A leucine on one of the target's helices lay at the heart of this site, with the starting binder's first helix resting against it. The target was a chorismate mutase from Actinomycetes, and the binder was a 75-residue miniprotein.

Target sequence: MAEPDASLPELVLRRLAISEQVAAAKFGAGRPVDDPVREQRELARVRTLAREVGLDPDLAAGFLADQIAASKQVQRRLFAHWTEHPGDRPAGGPDLSVLRAELDGLTVALLDRLAETGPEPLVPPETPDALNQDPLRTAYRTLGQRRS

Starting binder: MRSFSEAFTEKLIELLREAIAALRSDDEELRAELEEKYSDNEDLARYYAERNPEVRSLLEELERAMEERRRRRRQ

Backbone model:
């Protein structure tokens, strides 16, 4: 199992990669990008867990909100692209429920890596993938604003 | 100090144990409650079963308990 050994930037990029698969599943099924009930449930769970482990609940929830916002940016770009070029959407792929379970597991791993970081601001990793450049900036918004 | 992974896994293990115990009890209302709670976490339980032998063992036991109950109700 590679998840316990993966770094914070590796996990962020992995979550964004899963977001591409999520977009393909949602677009194919005619589902919207936004799922506010699920999003609020995830944020509430993260705050509860943060309190139990001694991490600032606002830091944990803000970081997860950044991951969700980054994911939505990826998904909206892909939806727009596939609307104009439907043949570019990948065929097949895991069911949305399987992808959501992976996202939930990655969220827990991401928070563990977050809890291991110091107080200093962090910057997003470099990426050659234009789809991920703005989402990576979004994913690091809270981390970039931390005091050192 | 425990991690997020440890805290979350402990809650999942507790849920699975409670669901197994409820399925083996005579309390129908408790069974319905815990079956619904497990249903909300089924895919996540399967995800962790691939990574944690204790979760895998409990999930297998839960599935056996559900099958045993279905067989008794049909007979």
């Amino acid at each position: 199992m590679a998840e316990p050994d993966a770094s914070l930037p590796e996990l962020v990029l992995r979550r964004l990669a899963i977001s591409e698969q999520v977009a393909a599943a949602k677009f194919g099924a005619g589902r919207p990008v936004d799922d506010p009930v699920r999003e609020q449930r995830e944020l509430a769970r993260v705050r509860t867990l943060a309190r139990e482990v001694g991490l600032d609940p606002d830091l944990a929830a803000g970081f997860l909100a950044d991951q969700i916002a980054a994911s939505k940016q990826v998904q909206r770009r892909l939806f727009a692209h596939w609307t104009e070029h439907p043949g570019d959407r990948p065929a097949g792929g895991p069911d949305l429920s399987v992808l959501r379970a992976e996202l939930d597991g990655l969220t827990v791993a991401l928070l563990d890596r977050l809890a291991e970081t110091g107080p200093e601001p962090l910057v997003p990793p470099e990426t050659p993938d234009a789809l991920n450049q703005d989402p990576l900036r979004t994913a690091y918004r809270t981390l970039g604003q931390r005091r050192s | 100090m425990r991690s997020f992974s440890e805290a979350f896994t402990e809650k999942l293990i507790e849920l699975l144990r409670e669901a197994i115990a409820a399925l083996r009890s005579d309390d129908e209302e408790l069974r319905a409650e815990l079956e619904e709670k497990y249903s909300d976490n089924e895919d996540l339980a399967r995800y962790y079963a691939e990574r944690n032998p204790e979760v895998r063992s409990l999930l297998e036991e839960l599935e056996r308990a559900m099958e045993e109950r279905r067989r008794r109700r049909r007979q």

That leucine was Leu49. The binder's first helix also reached the target's Val53, Leu111 and Asp112, while its second lay along target residues Ala101 to Gly105. Every structure described here, and every gain, loss or lack of change, was a computational estimate rather than a measurement.

The first variant combined Phe4Tyr, Phe8Tyr and Tyr48Thr. In the binder's first helix, Phe4 had nestled among the target's Leu49, Ala50, Val53, Leu55, Leu111 and Asp112, and Phe8 had leaned on Leu49. Tyr48, in the second helix, had only grazed target Val108. For binding, the combination was predicted to be beneficial, and it became the working design. Tyr4 exchanged Val53 and Leu55 for Val46 and Val108 on the target, keeping a backbone hydrogen bond to Asp112, with which binder Ser5 formed an additional bond. Tyr8 stayed on Leu49, and Thr48 made no lasting contact. Tyrosine preserves a ring for hydrophobic packing while adding a hydroxyl, but no single replacement could be credited.

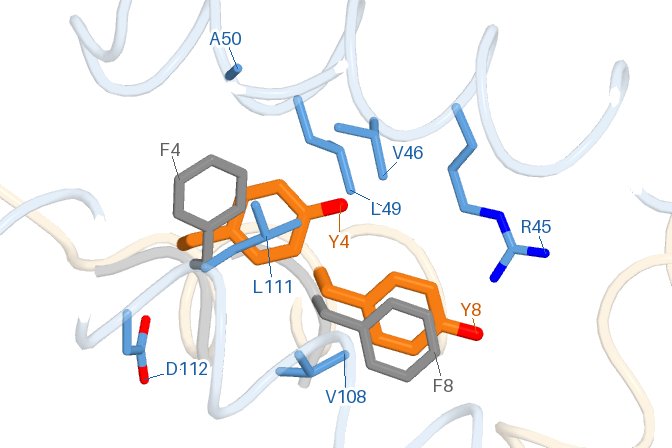
Phe4Tyr and Phe8Tyr near target Arg45, Leu49, Val108 and Leu111, with old side chains gray, new ones orange and target residues blue. Dashes in these pictures mark polar contacts in a single prediction; some don't hold up in repeat predictions, and the text doesn't count them.

Next came Lys11Tyr, farther along the first helix, where the lysine had touched target Leu49 and formed a salt bridge with Glu52. With this replacement, affinity was expected to increase, and it was carried forward. Tyr11 lay against the target's Arg45 and Leu49, and binder Glu36 gained a salt bridge to Arg41, though some contacts elsewhere lapsed, including a hydrogen bond from binder Asn41 to Arg45. A ring covering leucine and part of an arginine was probably worth more than the lysine's ion pair.

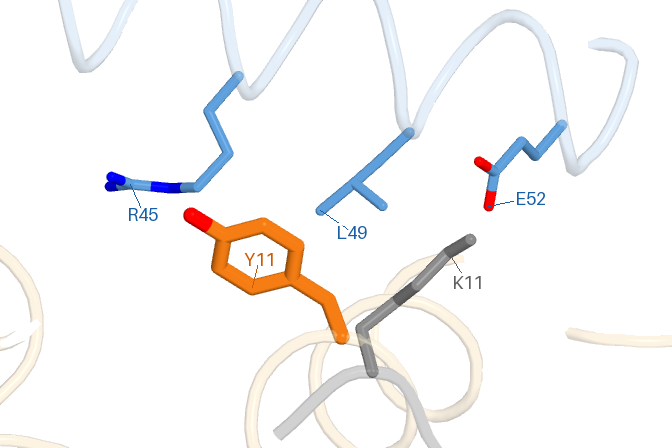
Lys11Tyr beside target Arg45, Leu49 and Glu52.

Tyr4Arg, Glu10Asn and Glu14Arg were then tried together. Tyr4 had occupied the hydrophobic patch around target Leu49 and Leu111, while neither glutamate had a steady partner. In this variant, the modelled interaction was greatly weakened, and the working design stood. No reliable pose emerged. A charge in that patch was a plausible cause, although the three changes could not be separated.

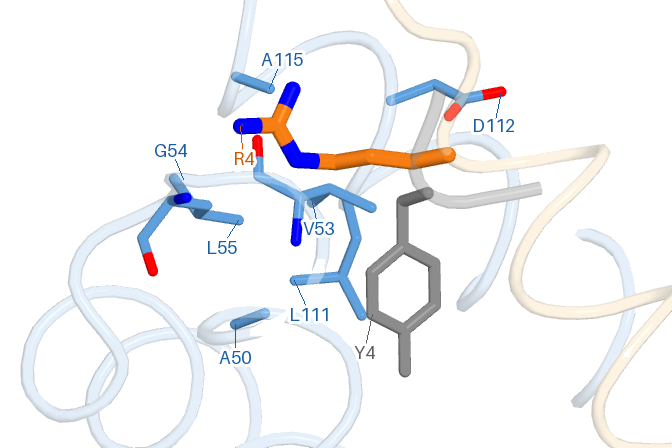
Tyr4Arg overlaid on the earlier pose, near target Val53, Leu111 and Asp112.

Glu14Arg was also tested alone, reversing the charge at a first-helix position with no regular target contact. The prediction was that it harmed binding, so it was dropped. Arg14 merely brushed target Glu52, and the contacts did not explain the loss.

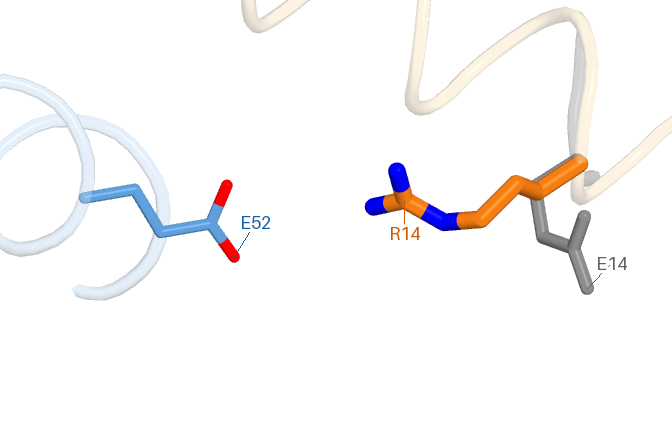
Glu14Arg near target Glu52.

Another variant joined Met1Ser, Tyr8Phe and Glu14Arg. Binder Met1 and Glu14 had stood clear of the target, whereas Tyr8 by now rested on its Arg45, Leu49 and Val108. Given these replacements, computed affinity decreased, and none was kept. Phe8 retained the same neighbors, Ser1 found none, and Arg14 again skimmed Glu52. Since Glu14Arg had been unfavorable alone, the other two could not be judged.

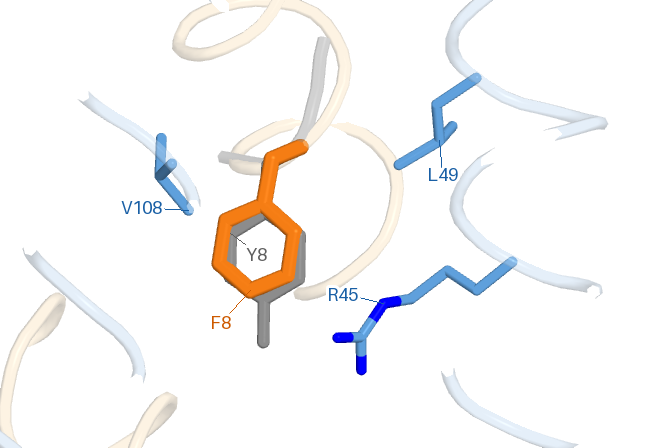
Tyr8Phe among target Arg45, Leu49 and Val108.

Arg2Lys and Ser3Arg, in the binder's opening loop, were combined with Tyr11Phe. Arg2 had paired with target Glu52, Ser3 had lightly touched Val53 and Asp112, and Tyr11 had covered Arg45 and Leu49. Here the interaction was predicted to be roughly preserved, and the working design was retained. Lys2 left Glu52 for Val53, while Arg3 formed a salt bridge with Asp112 but sat near the target's like-charged Arg113. These effects may have cancelled. Phe11 packed as the tyrosine had, suggesting that the ring was the main requirement there.

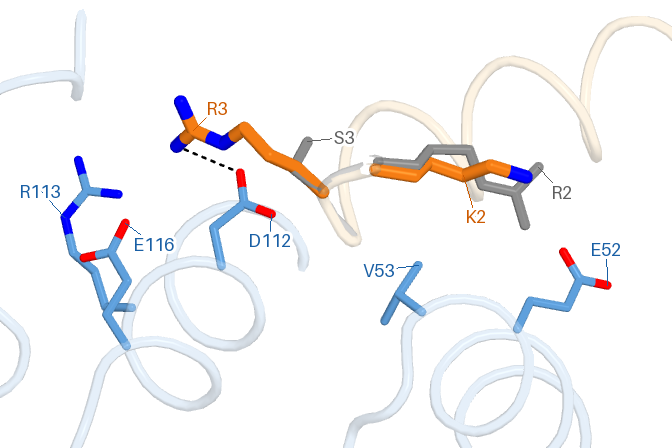
Arg2Lys and Ser3Arg near target Glu52, Val53, Asp112 and Arg113.

Asp40Val altered a second-helix residue that had made a salt bridge with target Arg41 and a backbone hydrogen bond with Arg38. For binding, it was computed to be harmful, and it was set aside. Val40 still touched Arg41 but could not balance its charge. Although binder Asp43 gained a salt bridge to Arg38, this arginine-rich edge of the target seemed to prefer an acid at position 40.

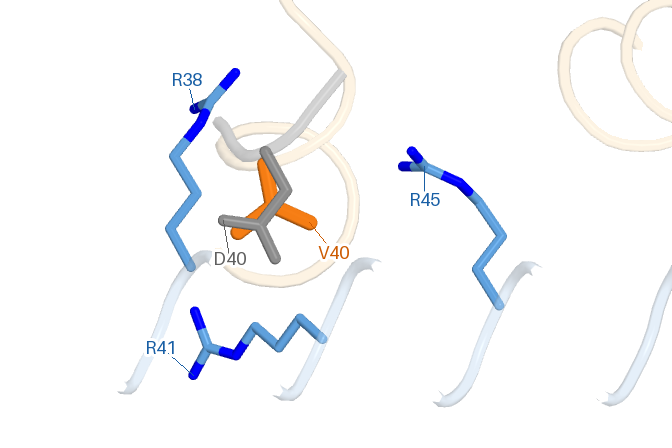
Asp40Val facing target Arg38, Arg41 and Arg45.

Ser5Tyr, Asp43Thr and Leu44Lys spanned both contacting helices. Ser5 had hydrogen-bonded to target Asp112, Asp43 had lain against Ser97, Arg100 and Ala101, and Leu44 had met Asp104. With this trio, expected affinity fell sharply, and the variant was discarded. It could not be placed on the target with confidence. Crowding at position 5 or a charge at position 44 might have been responsible, but neither was isolated.

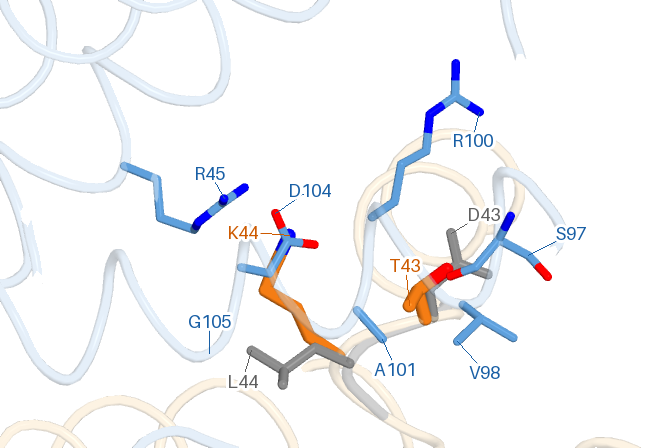
Asp43Thr and Leu44Lys overlaid on the earlier pose, near target Arg100, Ala101 and Asp104.

Asp43Gly removed the side chain that had pressed on the target's Ser97, Arg100 and Ala101. In this variant, the modelled interaction was strengthened, making it the new working design. Gly43 itself hardly touched the target, but binder Leu44 gained a backbone hydrogen bond to Asp104, and binder Tyr8 and Asn41 both hydrogen-bonded to Arg45. Glycine usually destabilizes a helix, yet shedding bulk and a negative charge near target Asp104 may have let this one settle more favorably.

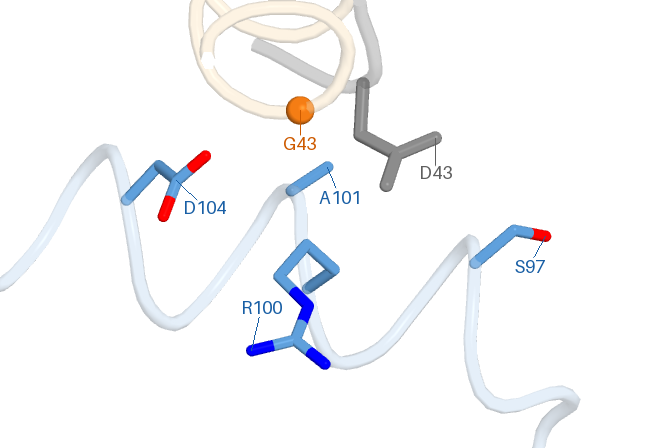
Asp43Gly beside target Ser97, Arg100, Ala101 and Asp104.

Arg56Ala lay in the binder's third helix, where the arginine had no persistent target contact. It was predicted to be harmful to binding and was not adopted. Ala56 made no contact either, though the bond from binder Asn41 to target Arg45 disappeared. Any effect was presumably indirect, and the contacts did not reveal how it arose.

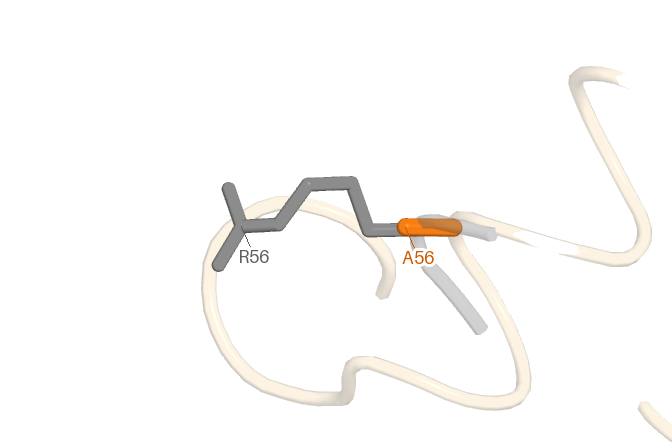
Arg56Ala, with no target residue close enough to draw.

Tyr47Trp enlarged a second-helix ring that had lain over target Ala101 and Gly105. With tryptophan there, affinity was expected to drop steeply, so the tyrosine stayed. Trp47 held no steady contact, and binder Asn41 again lost its bond to target Arg45. Alanine and glycine leave a shallow surface on a helix, and the larger indole apparently fitted it poorly.

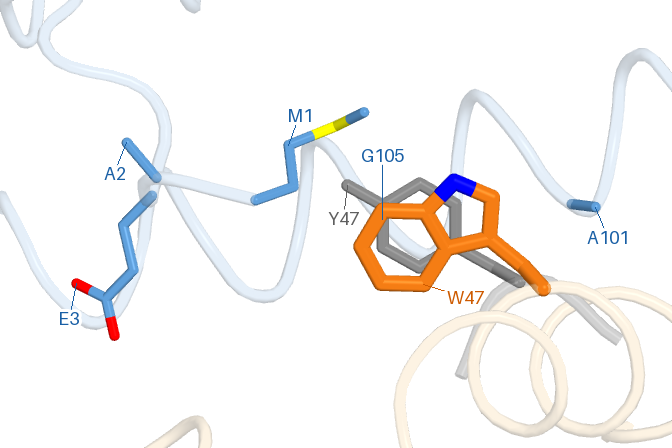
Tyr47Trp near target Glu3, Ala101 and Gly105.

Tyr8Phe, Glu36Gln and Tyr47Trp followed as a set. Tyr8 had been hydrogen-bonded to target Arg45, Glu36 in the second helix had paired with Arg41, and Tyr47 had covered Ala101 and Gly105. The computed interaction in this variant was much weaker, and the working design was unchanged. Phe8 kept its packing without the hydrogen bond, neutral Gln36 let go of Arg41, and Trp47 reached only Gly105. The tryptophan alone could have accounted for the loss, leaving the value of Glu36 uncertain.

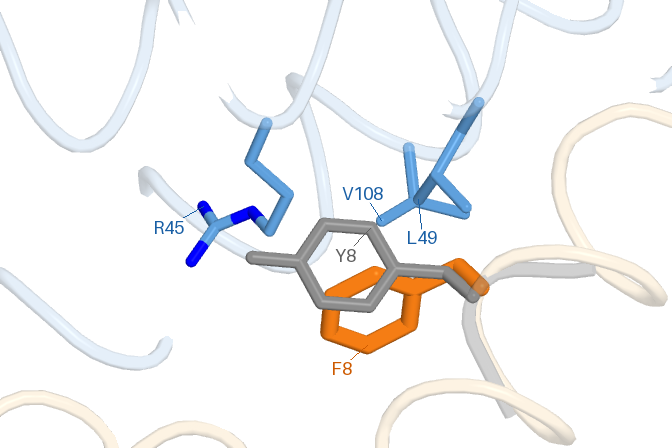
Tyr8Phe against target Arg45, Leu49 and Val108.

Tyr4Arg and Tyr8Phe were next combined with Leu30Ala. The two tyrosines had flanked target Leu49, while Leu30, in the second helix, had no stable target contact. For binding, the set was predicted to be very harmful, and it was rejected. The binder shifted, with Arg4 forming salt bridges to target Asp112 and Glu116 and Phe8 moving toward Val53 and Leu111. Binder Ser5 lost its bonds to Asp112, and Arg2 parted from Glu52. The new ion pairs apparently did not make up for the lost arrangement.

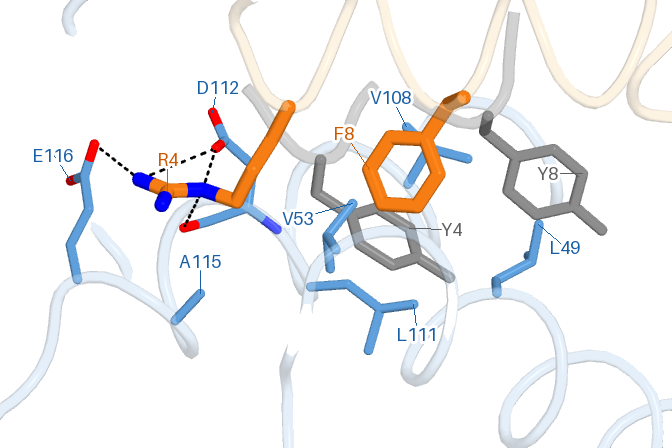
Tyr4Arg and Tyr8Phe, with the old binder overlaid on the new pose, near target Leu49, Leu111, Asp112 and Glu116.

A further variant carried Met1Ser, Tyr4Arg and Tyr47Trp. Met1 had been free of the target, Tyr4 had sat between its Leu49 and Leu111, and Tyr47 had rested on Ala101 and Gly105. With these changes, predicted affinity decreased greatly, and they were abandoned. No trustworthy pose was found, perhaps because aromatic contacts on both helices were disturbed at once.

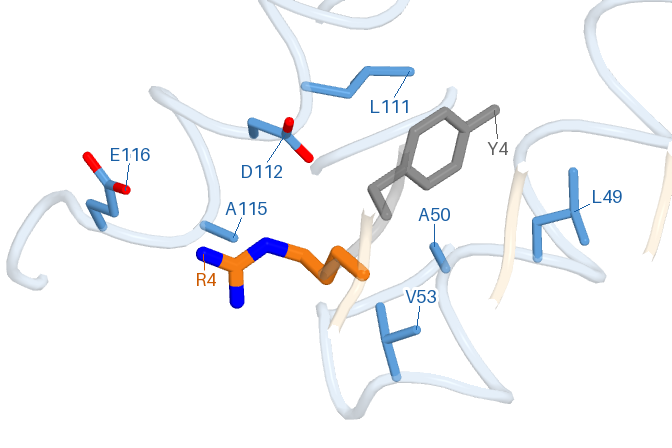
Tyr4Arg overlaid on the earlier pose, among target Leu49, Leu111 and Asp112.

Tyr4Arg was then made by itself, replacing the ring that met the target's Leu49, Ala50, Val108 and Leu111. The modelled interaction was severely weakened, so Tyr4 remained. Again the binder had no dependable placement. This replacement was therefore damaging on its own, consistent with every variant that had contained it, probably because a charged, flexible side chain suited the hydrophobic patch poorly.

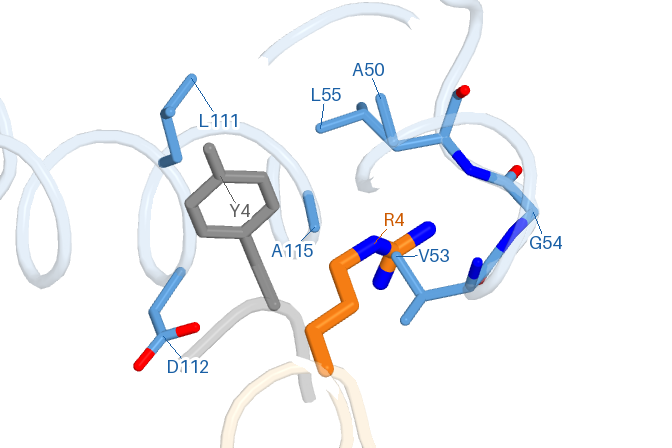
Tyr4Arg overlaid on the earlier pose, near target Ala50, Val53, Leu111 and Asp112.

Tyr8Phe alone removed just the hydroxyl from a residue that had hydrogen-bonded to target Arg45 and packed against Arg45, Leu49 and Val108. For binding, it was predicted to be very harmful, and the working design was kept. Phe8 preserved the packing but not the hydrogen bond, and binder Leu44 lost its Val108 contact and its backbone bond to Asp104. The hydroxyl seemed to help position the wider interface, in keeping with the poorer outcomes of the earlier variants containing this replacement.

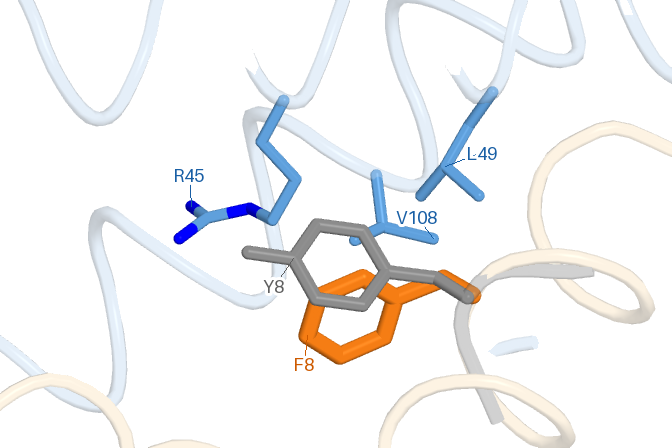
Tyr8Phe beside target Arg45, Leu49 and Val108.

The best design overall carried Phe4Tyr, Phe8Tyr, Lys11Tyr, Asp43Gly and Tyr48Thr. It was predicted to bind far better than the starting binder, with a confidently modelled interface.

Final binder: MRSYSEAYTEYLIELLREAIAALRSDDEELRAELEEKYSDNEGLARYTAERNPEVRSLLEELERAMEERRRRRRQ

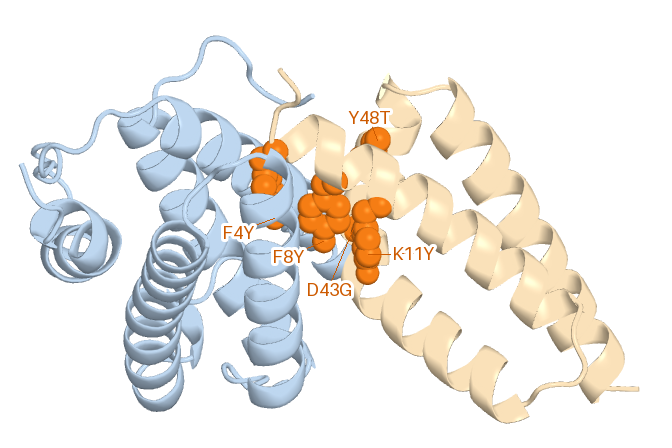
The final complex, with the target pale blue, the binder pale orange and side chains that differ from the start as orange spheres.

The predictions favored a row of aromatic side chains on the binder's first helix. Position 4 needed a ring against the target's Leu49, Ala50, Val108 and Leu111. Position 8 called specifically for tyrosine, covering Leu49 and Val108 while hydrogen-bonding to Arg45. At position 11, tyrosine beside Arg45 surpassed lysine, and phenylalanine appeared tolerable. Binder Ser5 and Arg2 supplied polar contacts to target Asp112 and Glu52, though neither was tested alone.

On the second helix, the predictions favored an acid at position 40 facing target Arg38 and Arg41, glycine over aspartate at 43, and tyrosine at 47 over target Ala101 and Gly105. Binder Glu36, Asn41 and Leu44 supported this face by meeting target Arg41, Arg45 and Asp104, respectively. The replacements to avoid were arginine at 4, phenylalanine at 8, valine at 40 and tryptophan at 47, along with Glu14Arg and Arg56Ala, which lowered predicted affinity despite lying outside the main contacts.